The starting design is an 81-residue minibinder that lays a helix across its target, a DUF4062 domain-containing protein from Bacilli, and pairs a strand with the edge of the target's sheet.

Target sequence: MERKLQVFISSTYTDLKKERQKAVEAILSSGDIPAGMELFQAGDDSQKELIQEWIEESDVYMLLLGGRYGSVDETGQSYTEWEYRQAQKLGKPMFALVLTDEYLKAKISDPTDEVDGLEYELNNQKYKDFNVYASLKRGHFS

Starting design: MKSREERVEVIAKLAKIFIDKFREYRKDKDAKKFLLGVVIELLEELRKTGEKVEIKEKKDEDSFKIEFKSDGFRIFFFFPN

Modelled complex:
Amino acid sequence: MERKLQVFISSTYTDLKKERQKAVEAILSSGDIPAGMELFQAGDDSQKELIQEWIEESDVYMLLLGGRYGSVDETGQSYTEWEYRQAQKLGKPMFALVLTDEYLKAKISDPTDEVDGLEYELNNQKYKDFNVYASLKRGHFS
Amino acid sequence: MKSREERVEVIAKLAKIFIDKFREYRKDKDAKKFLLGVVIELLEELRKTGEKVEIKEKKDEDSFKIEFKSDGFRIFFFFPN
Repeated sequence: MERKLQVFISSTYTDLKKERQKAVEAILSSGDIPAGMELFQAGDDSQKELIQEWIEESDVYMLLLGGRYGSVDETGQSYTEWEYRQAQKLGKPMFALVLTDEYLKAKISDPTDEVDGLEYELNNQKYKDFNVYASLKRGHFS
Repeated sequence: MKSREERVEVIAKLAKIFIDKFREYRKDKDAKKFLLGVVIELLEELRKTGEKVEIKEKKDEDSFKIEFKSDGFRIFFFFPN
């Protein structure tokens, strides 16, 4: 019997509910185990130890990055970015889906799409920095 | 412009492709087979929507990275060496 994969999904929640749901469905339909929780409140770090353990137990880390940075911890880092950096530090294989401006424009224009707090954070410097970091590189620069 | 259902179904299909290919990679540790399989199946899936797809590859000392780019998604794989 084949060993199941545990896949940690990291994303903001309220703006990506359906996208996250579809990723979870794909993992479950493959007979595998989704992990991850986007239930942090701003400034509430009590779940970090649990999330760290889930990431450590996971075989793969999956990022869904939309147009929002999300809730931040005491240092001003989003919980999504914190999760990404934990997976990176732990040497996890990583799969990132970064939604383009075209996707985000289609999403906000669709009346059937439930996007709480309709403003994306595309001009938020921390969001932009994380988007580049997750997308292009560690070690890219000059 | 694609409907919400069409957009989110692509996410499910991309995730499934990656998961299935990674499971094979865990068994045989054949990175070239994994990368080729992911490339072929992701391209086939993305092209069903008529999207143009670009692929970029970068190897670093500590890791291997691939980027796929389409109208709706930028897709990255990162594998530590």

The binder's first helix makes contacts from R4 to K27. In its third strand, R74, F76 and F78 form backbone hydrogen bonds with target V98, A96 and M94. All structures and effects on binding here are computed, not measured. Each trial makes swaps in the best binder so far, the incumbent, and they carry forward only if predicted binding improves.

## Trial 1

Binder R4 contacts target K18, D110, T112 and D113; I11 rests on target E19 and L97; D20 grazes target S30. Gain, loss or no change from R4L/I11K/D20Y?

A predicted loss. L4 shifts to target Y103, A106 and K107, K11 keeps only target L97, and Y20 finds no lasting partner. Lost polar contacts or a charge beside leucine could be responsible.

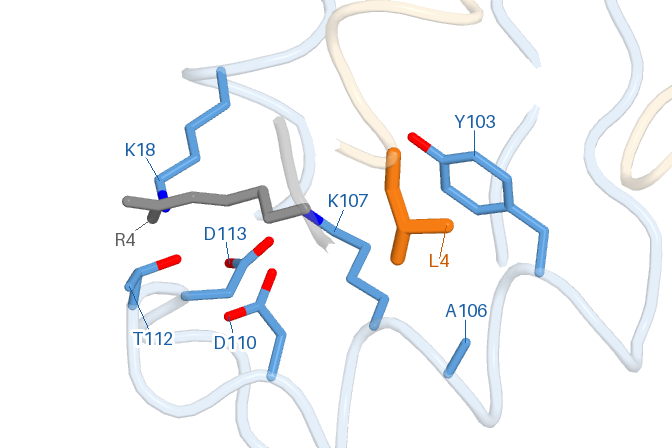
R4L, with the old side chain gray, the new one orange, and target residues including K18, Y103 and D113 blue. Dashes in these pictures mark polar contacts in a single prediction; the text counts only contacts that most of the models share.

## Trial 2

Binder A12 touches target K22, D71 hydrogen-bonds through its backbone to target T100, and F73 lies against target L99 and Y103. Does A12L/D71G/F73Q make the binder less effective?

Yes, it is predicted to be less effective. L12 adds target E25 and A26, and G71 keeps the bond, but Q73 touches only target L97. Lost aromatic packing and a floppier loop are both plausible causes.

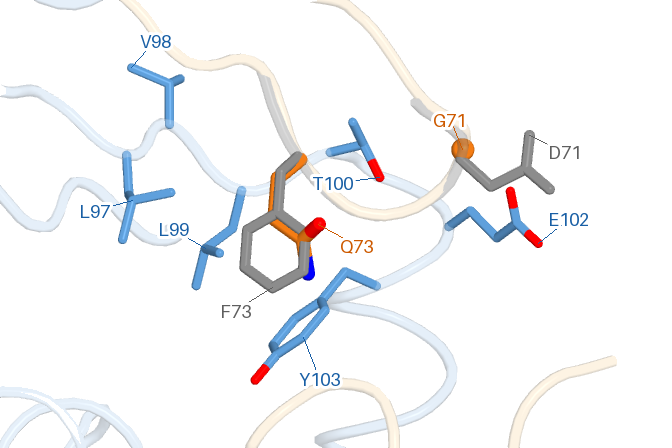
F73Q and D71G beside target L97, L99, T100 and Y103.

## Trial 3

Binder M1 touches target A106, and V8 sits among target K18, E19 and K22. Does M1K/V8I leave binding unchanged?

Yes, predicted binding is essentially unchanged. K1 has no stable contact, while I8 retains target K18 and K22. The methionine's contact appears dispensable.

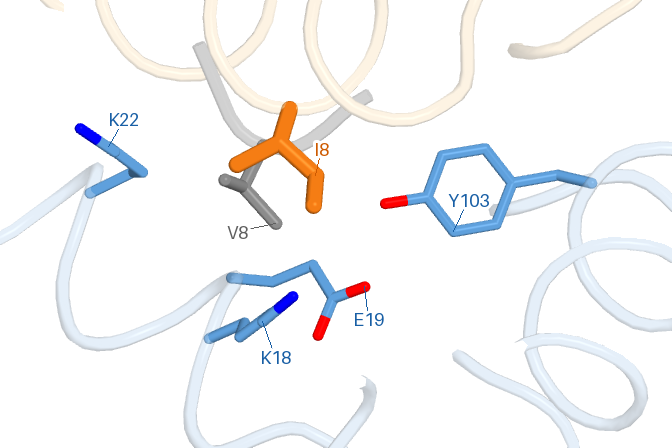
V8I beside target K18, E19 and K22.

## Trial 4

Binder E9 and R23 form salt bridges with target K22 and D32, respectively, and F78 lies against target M94. Does E9F/R23K/F78M cost us anything in binding?

No cost; modelled binding holds. F9 loses its bridge, K23 keeps its own and hydrogen-bonds to the backbone of target S30, and M78 preserves the packing and strand pairing. Lysine and methionine probably retain enough of the original chemistry.

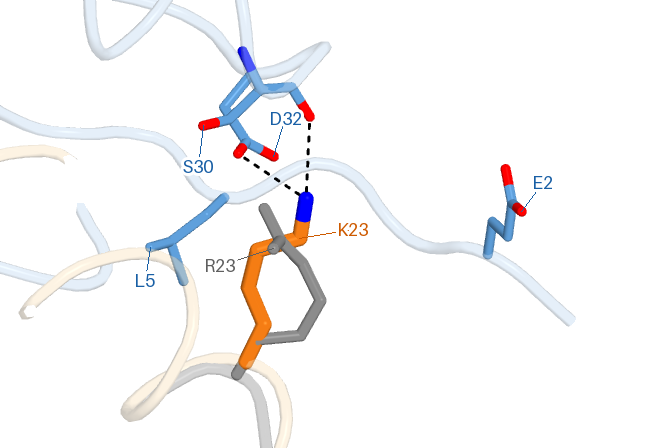
R23K beside target L5, S30 and D32.

## Trial 5

Binder A15 touches target M62, P80 touches target G91, and F64 has no regular target contact. True or false: A15I/F64V/P80K binds less tightly than the incumbent?

False; it is predicted to bind more tightly and becomes the incumbent. I15 reaches target A23 and A26 as well as M62, while V64 and K80 make no lasting contact. Isoleucine may fill hydrophobic space that alanine leaves empty, though its effect is not isolated.

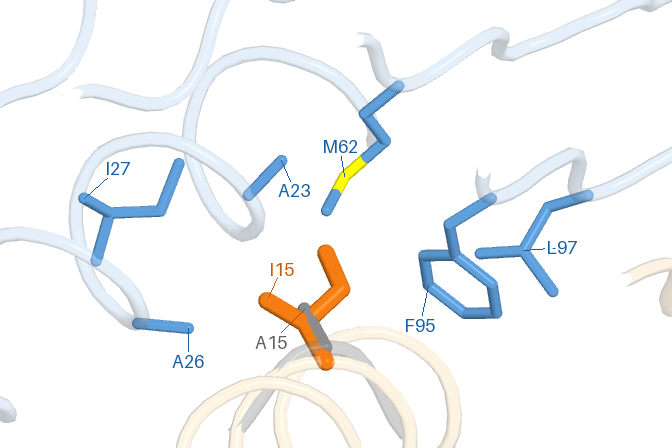
A15I beside target A23, A26 and M62.

## Trial 6

Binder R7 forms salt bridges with target D110 and D113, and R26 with target D59. Binder F76 covers target A96, V98, S135 and L136. With R7K/R26L/F76Y, would the complex be more or less stable?

About equally stable, by prediction. K7 touches only target Y103, L26 grazes target R3 and L5, and Y76 keeps most of its packing. The lost bridges may be worth little, as is common where water competes for charges.

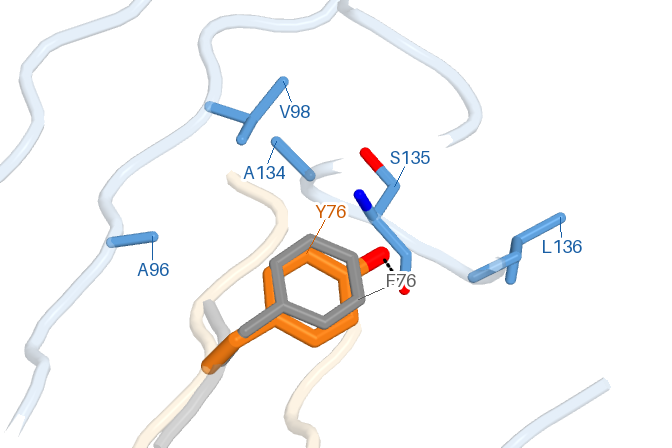
F76Y beside target A96, V98 and S135.

## Trial 7

Binder F22 nestles against target L5, V60 and P93, while K56 has no settled target partner. Binder R74 pairs with target V98 and hydrogen-bonds to target S135. Gain, loss or no change from F22L/K56L/R74F?

A large predicted loss. The variant cannot be placed reliably on the target, so there are no new contacts to explain it or single out a swap.

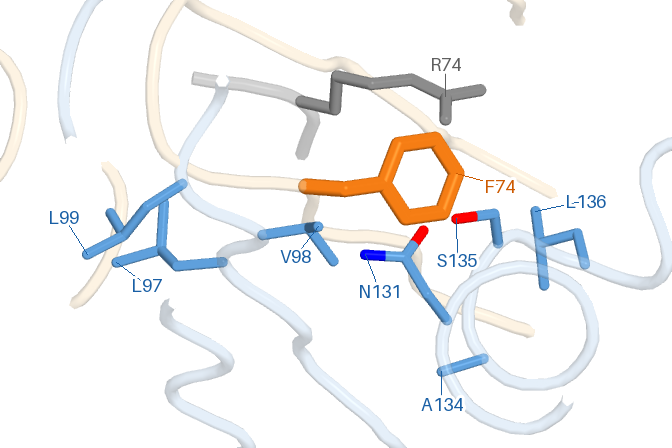
R74F, with the variant laid onto the earlier design's pose, near target V98, N131 and S135.

## Trial 8

Binder E9 bridges to target K22, F22 contacts target L5, V60 and P93, and K56 has no steady partner there. Does E9R/F22H/K56N render the binder less effective?

No; it is expected to be about equally effective. H22 keeps the same neighbours, while R9 and N56 hold no target contact. A flat ring seems sufficient at position 22, even a more polar one.

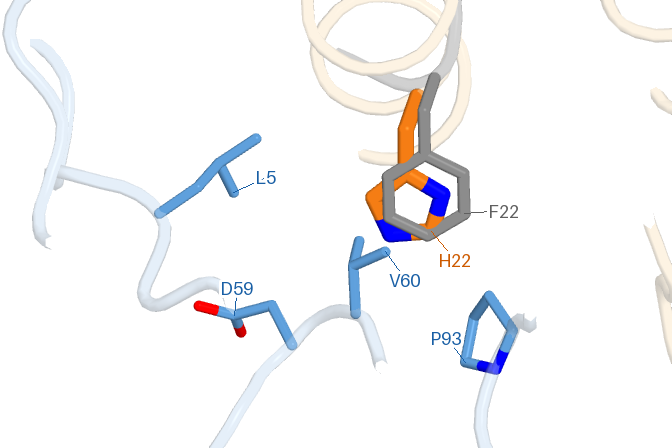
F22H beside target L5, V60 and P93.

## Trial 9

Binder M1 now lacks a consistent contact, and F76 spans target A96, V98, S135 and L136. Does M1Y/F76M leave binding unchanged?

Yes, computed binding stays about level. Y1 reaches target E102 and A106, and M76 keeps every partner except target L136. Position 76 apparently needs no aromatic ring.

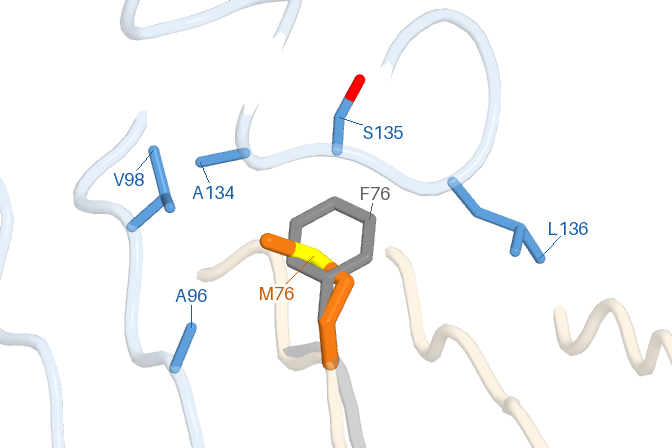
F76M beside target A96, V98 and L136.

## Trial 10

Binder A12 only brushes target K22 and A26, K56 makes no lasting contact, and F77 leans on target F95. Does A12P/K56E/F77Y cost any binding?

No; predicted binding holds. P12 touches target K22, E56 stays unengaged, and Y77 keeps target F95. Proline usually strains a helix, and the contacts do not explain its acceptance here.

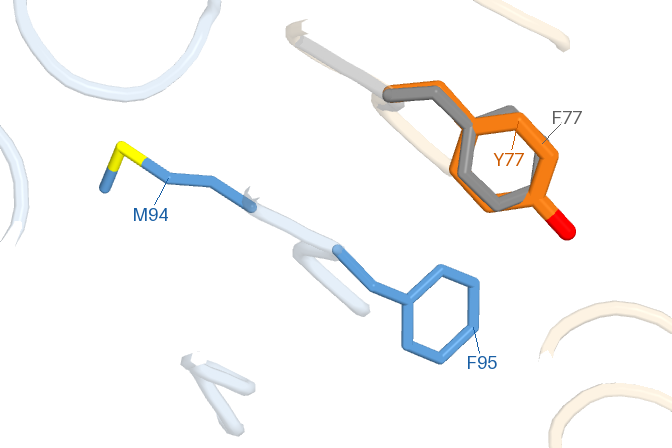
F77Y beside target M94 and F95.

## Trial 11

Binder F73 rests on target L99 and Y103, and F78 on target M94. True or false: F73D/F78D binds less tightly than the incumbent?

True; it is predicted to bind far less tightly. D73 only skims the target, D78 keeps its backbone bond without the packing, and binder G72 loses its backbone pairing with target T100. Short, charged side chains probably suit this hydrophobic edge poorly, since they cover little and are costly to strip of water.

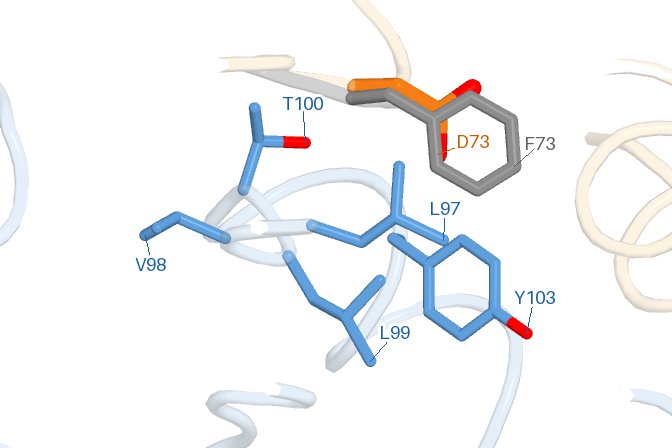
F73D beside target L99, T100 and Y103.

## Trial 12

Binder S3 lightly brushes target D110, and F76 covers target A96, V98, S135 and L136. If S3N/F76L went in, would the complex be more or less stable?

About equally stable in the model. N3 has no regular contact, and L76 keeps the backbone bond and all packing except with target V98. A smaller hydrophobic side chain again seems adequate.

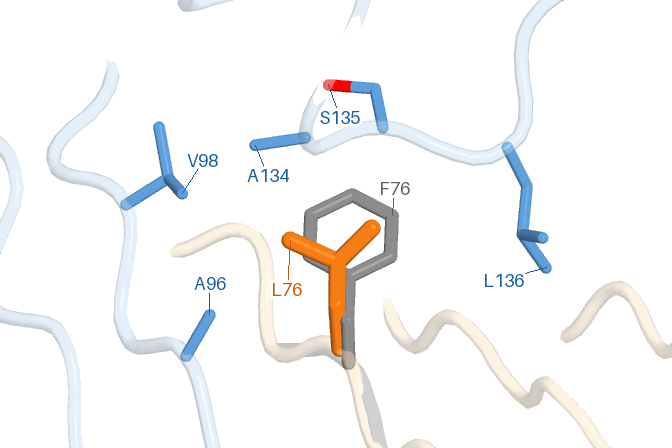
F76L beside target A96, S135 and L136.

## Trial 13

Binder F73 meets target L99 and Y103, F76 lies over the patch around target V98, and F78 meets target M94. Gain, loss or no change from F73I/F76Y/F78Y?

No appreciable predicted change. I73 contacts target L97 and Y103, and both tyrosines maintain strand pairing. Y78 also reaches target L136 and hydrogen-bonds to the backbone of target A134. Retained hydrophobic bulk likely distinguishes these swaps from the aspartates.

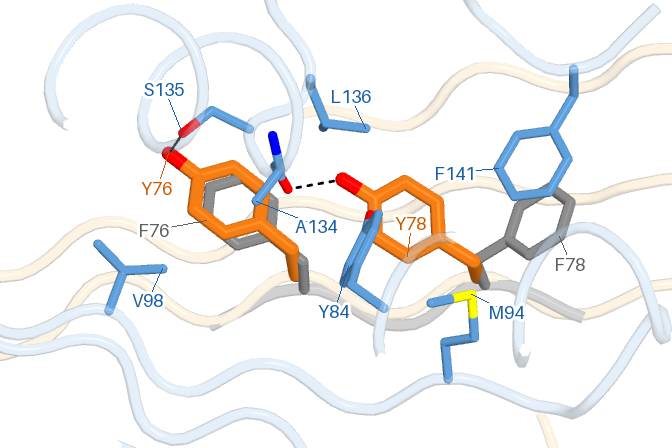
F76Y and F78Y beside target M94, V98, A134 and L136.

## Trial 14

Binder R4 contacts target K18, D110, T112 and D113; I75 sits on target F95 and L97; F79 touches target P93. Does R4N/I75R/F79L make the binder less effective?

Yes, far less effective by prediction. The binder adopts a different pose, where none of the new residues holds a target contact. Arginine may be incompatible with the hydrophobic surface under position 75, but the other swaps could contribute.

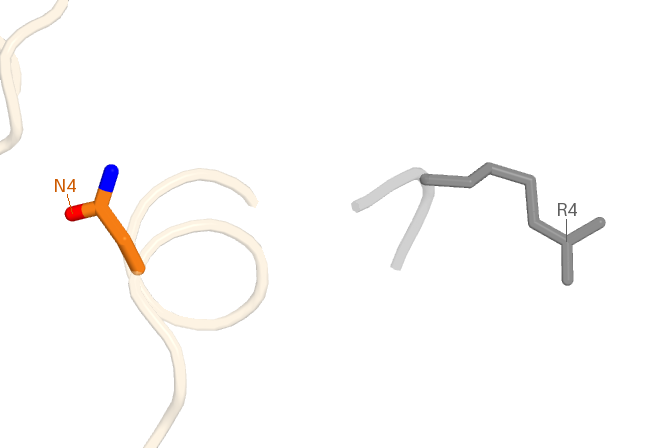
R4N, with the old binder laid onto the new pose and no target residue close enough to draw.

## Trial 15

Binder F73 contacts target L99 and Y103, R74 bonds to target V98 and S135, and F78 lies on target M94. Does F73G/R74Q/F78H leave binding unchanged?

No, predicted binding falls sharply. G73 hardly reaches the target, Q74 and H78 retain only backbone bonds, and binder G72 loses its bonds to target T100. Strand pairing seems to need side-chain packing to support it.

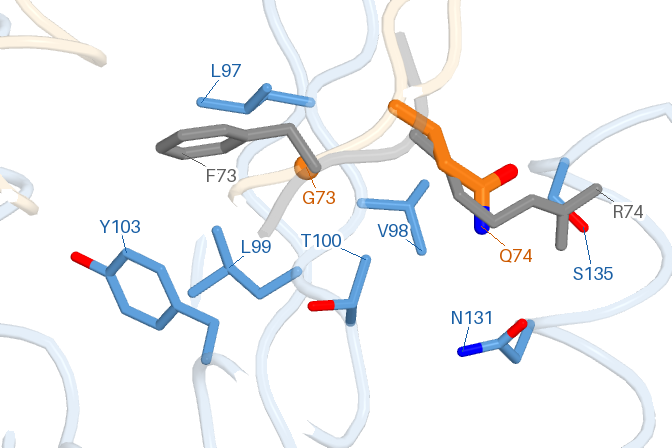
R74Q and F73G beside target V98, L99, Y103 and S135.

## Trial 16

Binder R23 touches target L5 and bridges to target E2 and D32, while G72 bonds through its backbone to target T100. Does R23K/G72Y cost us anything?

No, it gains predicted binding and becomes the incumbent. Y72 keeps the backbone bonds and adds packing against target E102, Y103 and A106. K23 loses target E2, keeps L5 and D32, and bonds to the backbone of target S30. The ring's added coverage is a plausible reason, since R23K also appears in the neutral trial 4, but neither swap is tested alone.

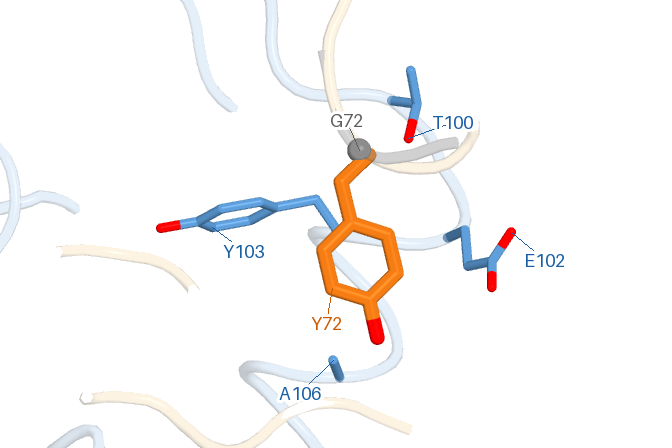
G72Y beside target T100, E102, Y103 and A106.

## What this target wants

The best design overall carries A15I/F64V/P80K and R23K/G72Y, and is predicted to bind better than the start, with a confidently modelled interface.

Final design: MKSREERVEVIAKLIKIFIDKFKEYRKDKDAKKFLLGVVIELLEELRKTGEKVEIKEKKDEDSVKIEFKSDYFRIFFFFKN

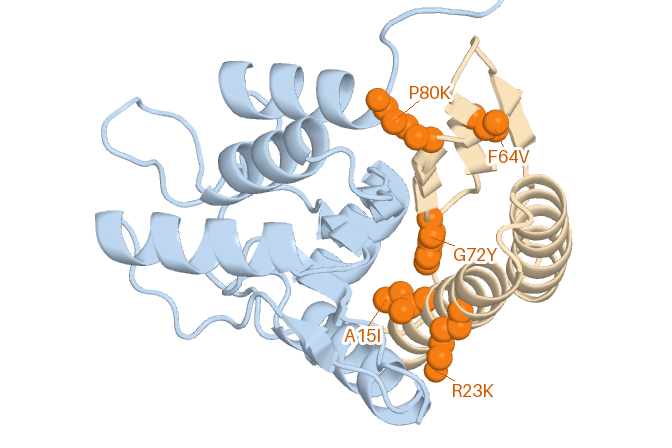
The whole final complex, with the target pale blue, the binder pale orange and side chains that differ from the start as orange spheres.

The predictions favor a binder strand paired along target M94 to T100 and backed by hydrophobic side chains. Binder position 73 accepts F or I, 76 accepts F, Y, M or L, 77 accepts F or Y, and 78 accepts F, M or Y. R74 and I75 are best retained, although they change only alongside other swaps. The best design extends this surface with Y72 against the target helix around Y103.

On the binder's helix, the predictions favor hydrophobic residues at 11 and 15, a ring at 22, and a positive charge at 23 facing target D32. Salt bridges from binder positions 7, 9 and 26 appear expendable. The combinations to avoid are those that put charge at 11, 73, 75 or 78, or strip hydrophobic bulk from the paired strand.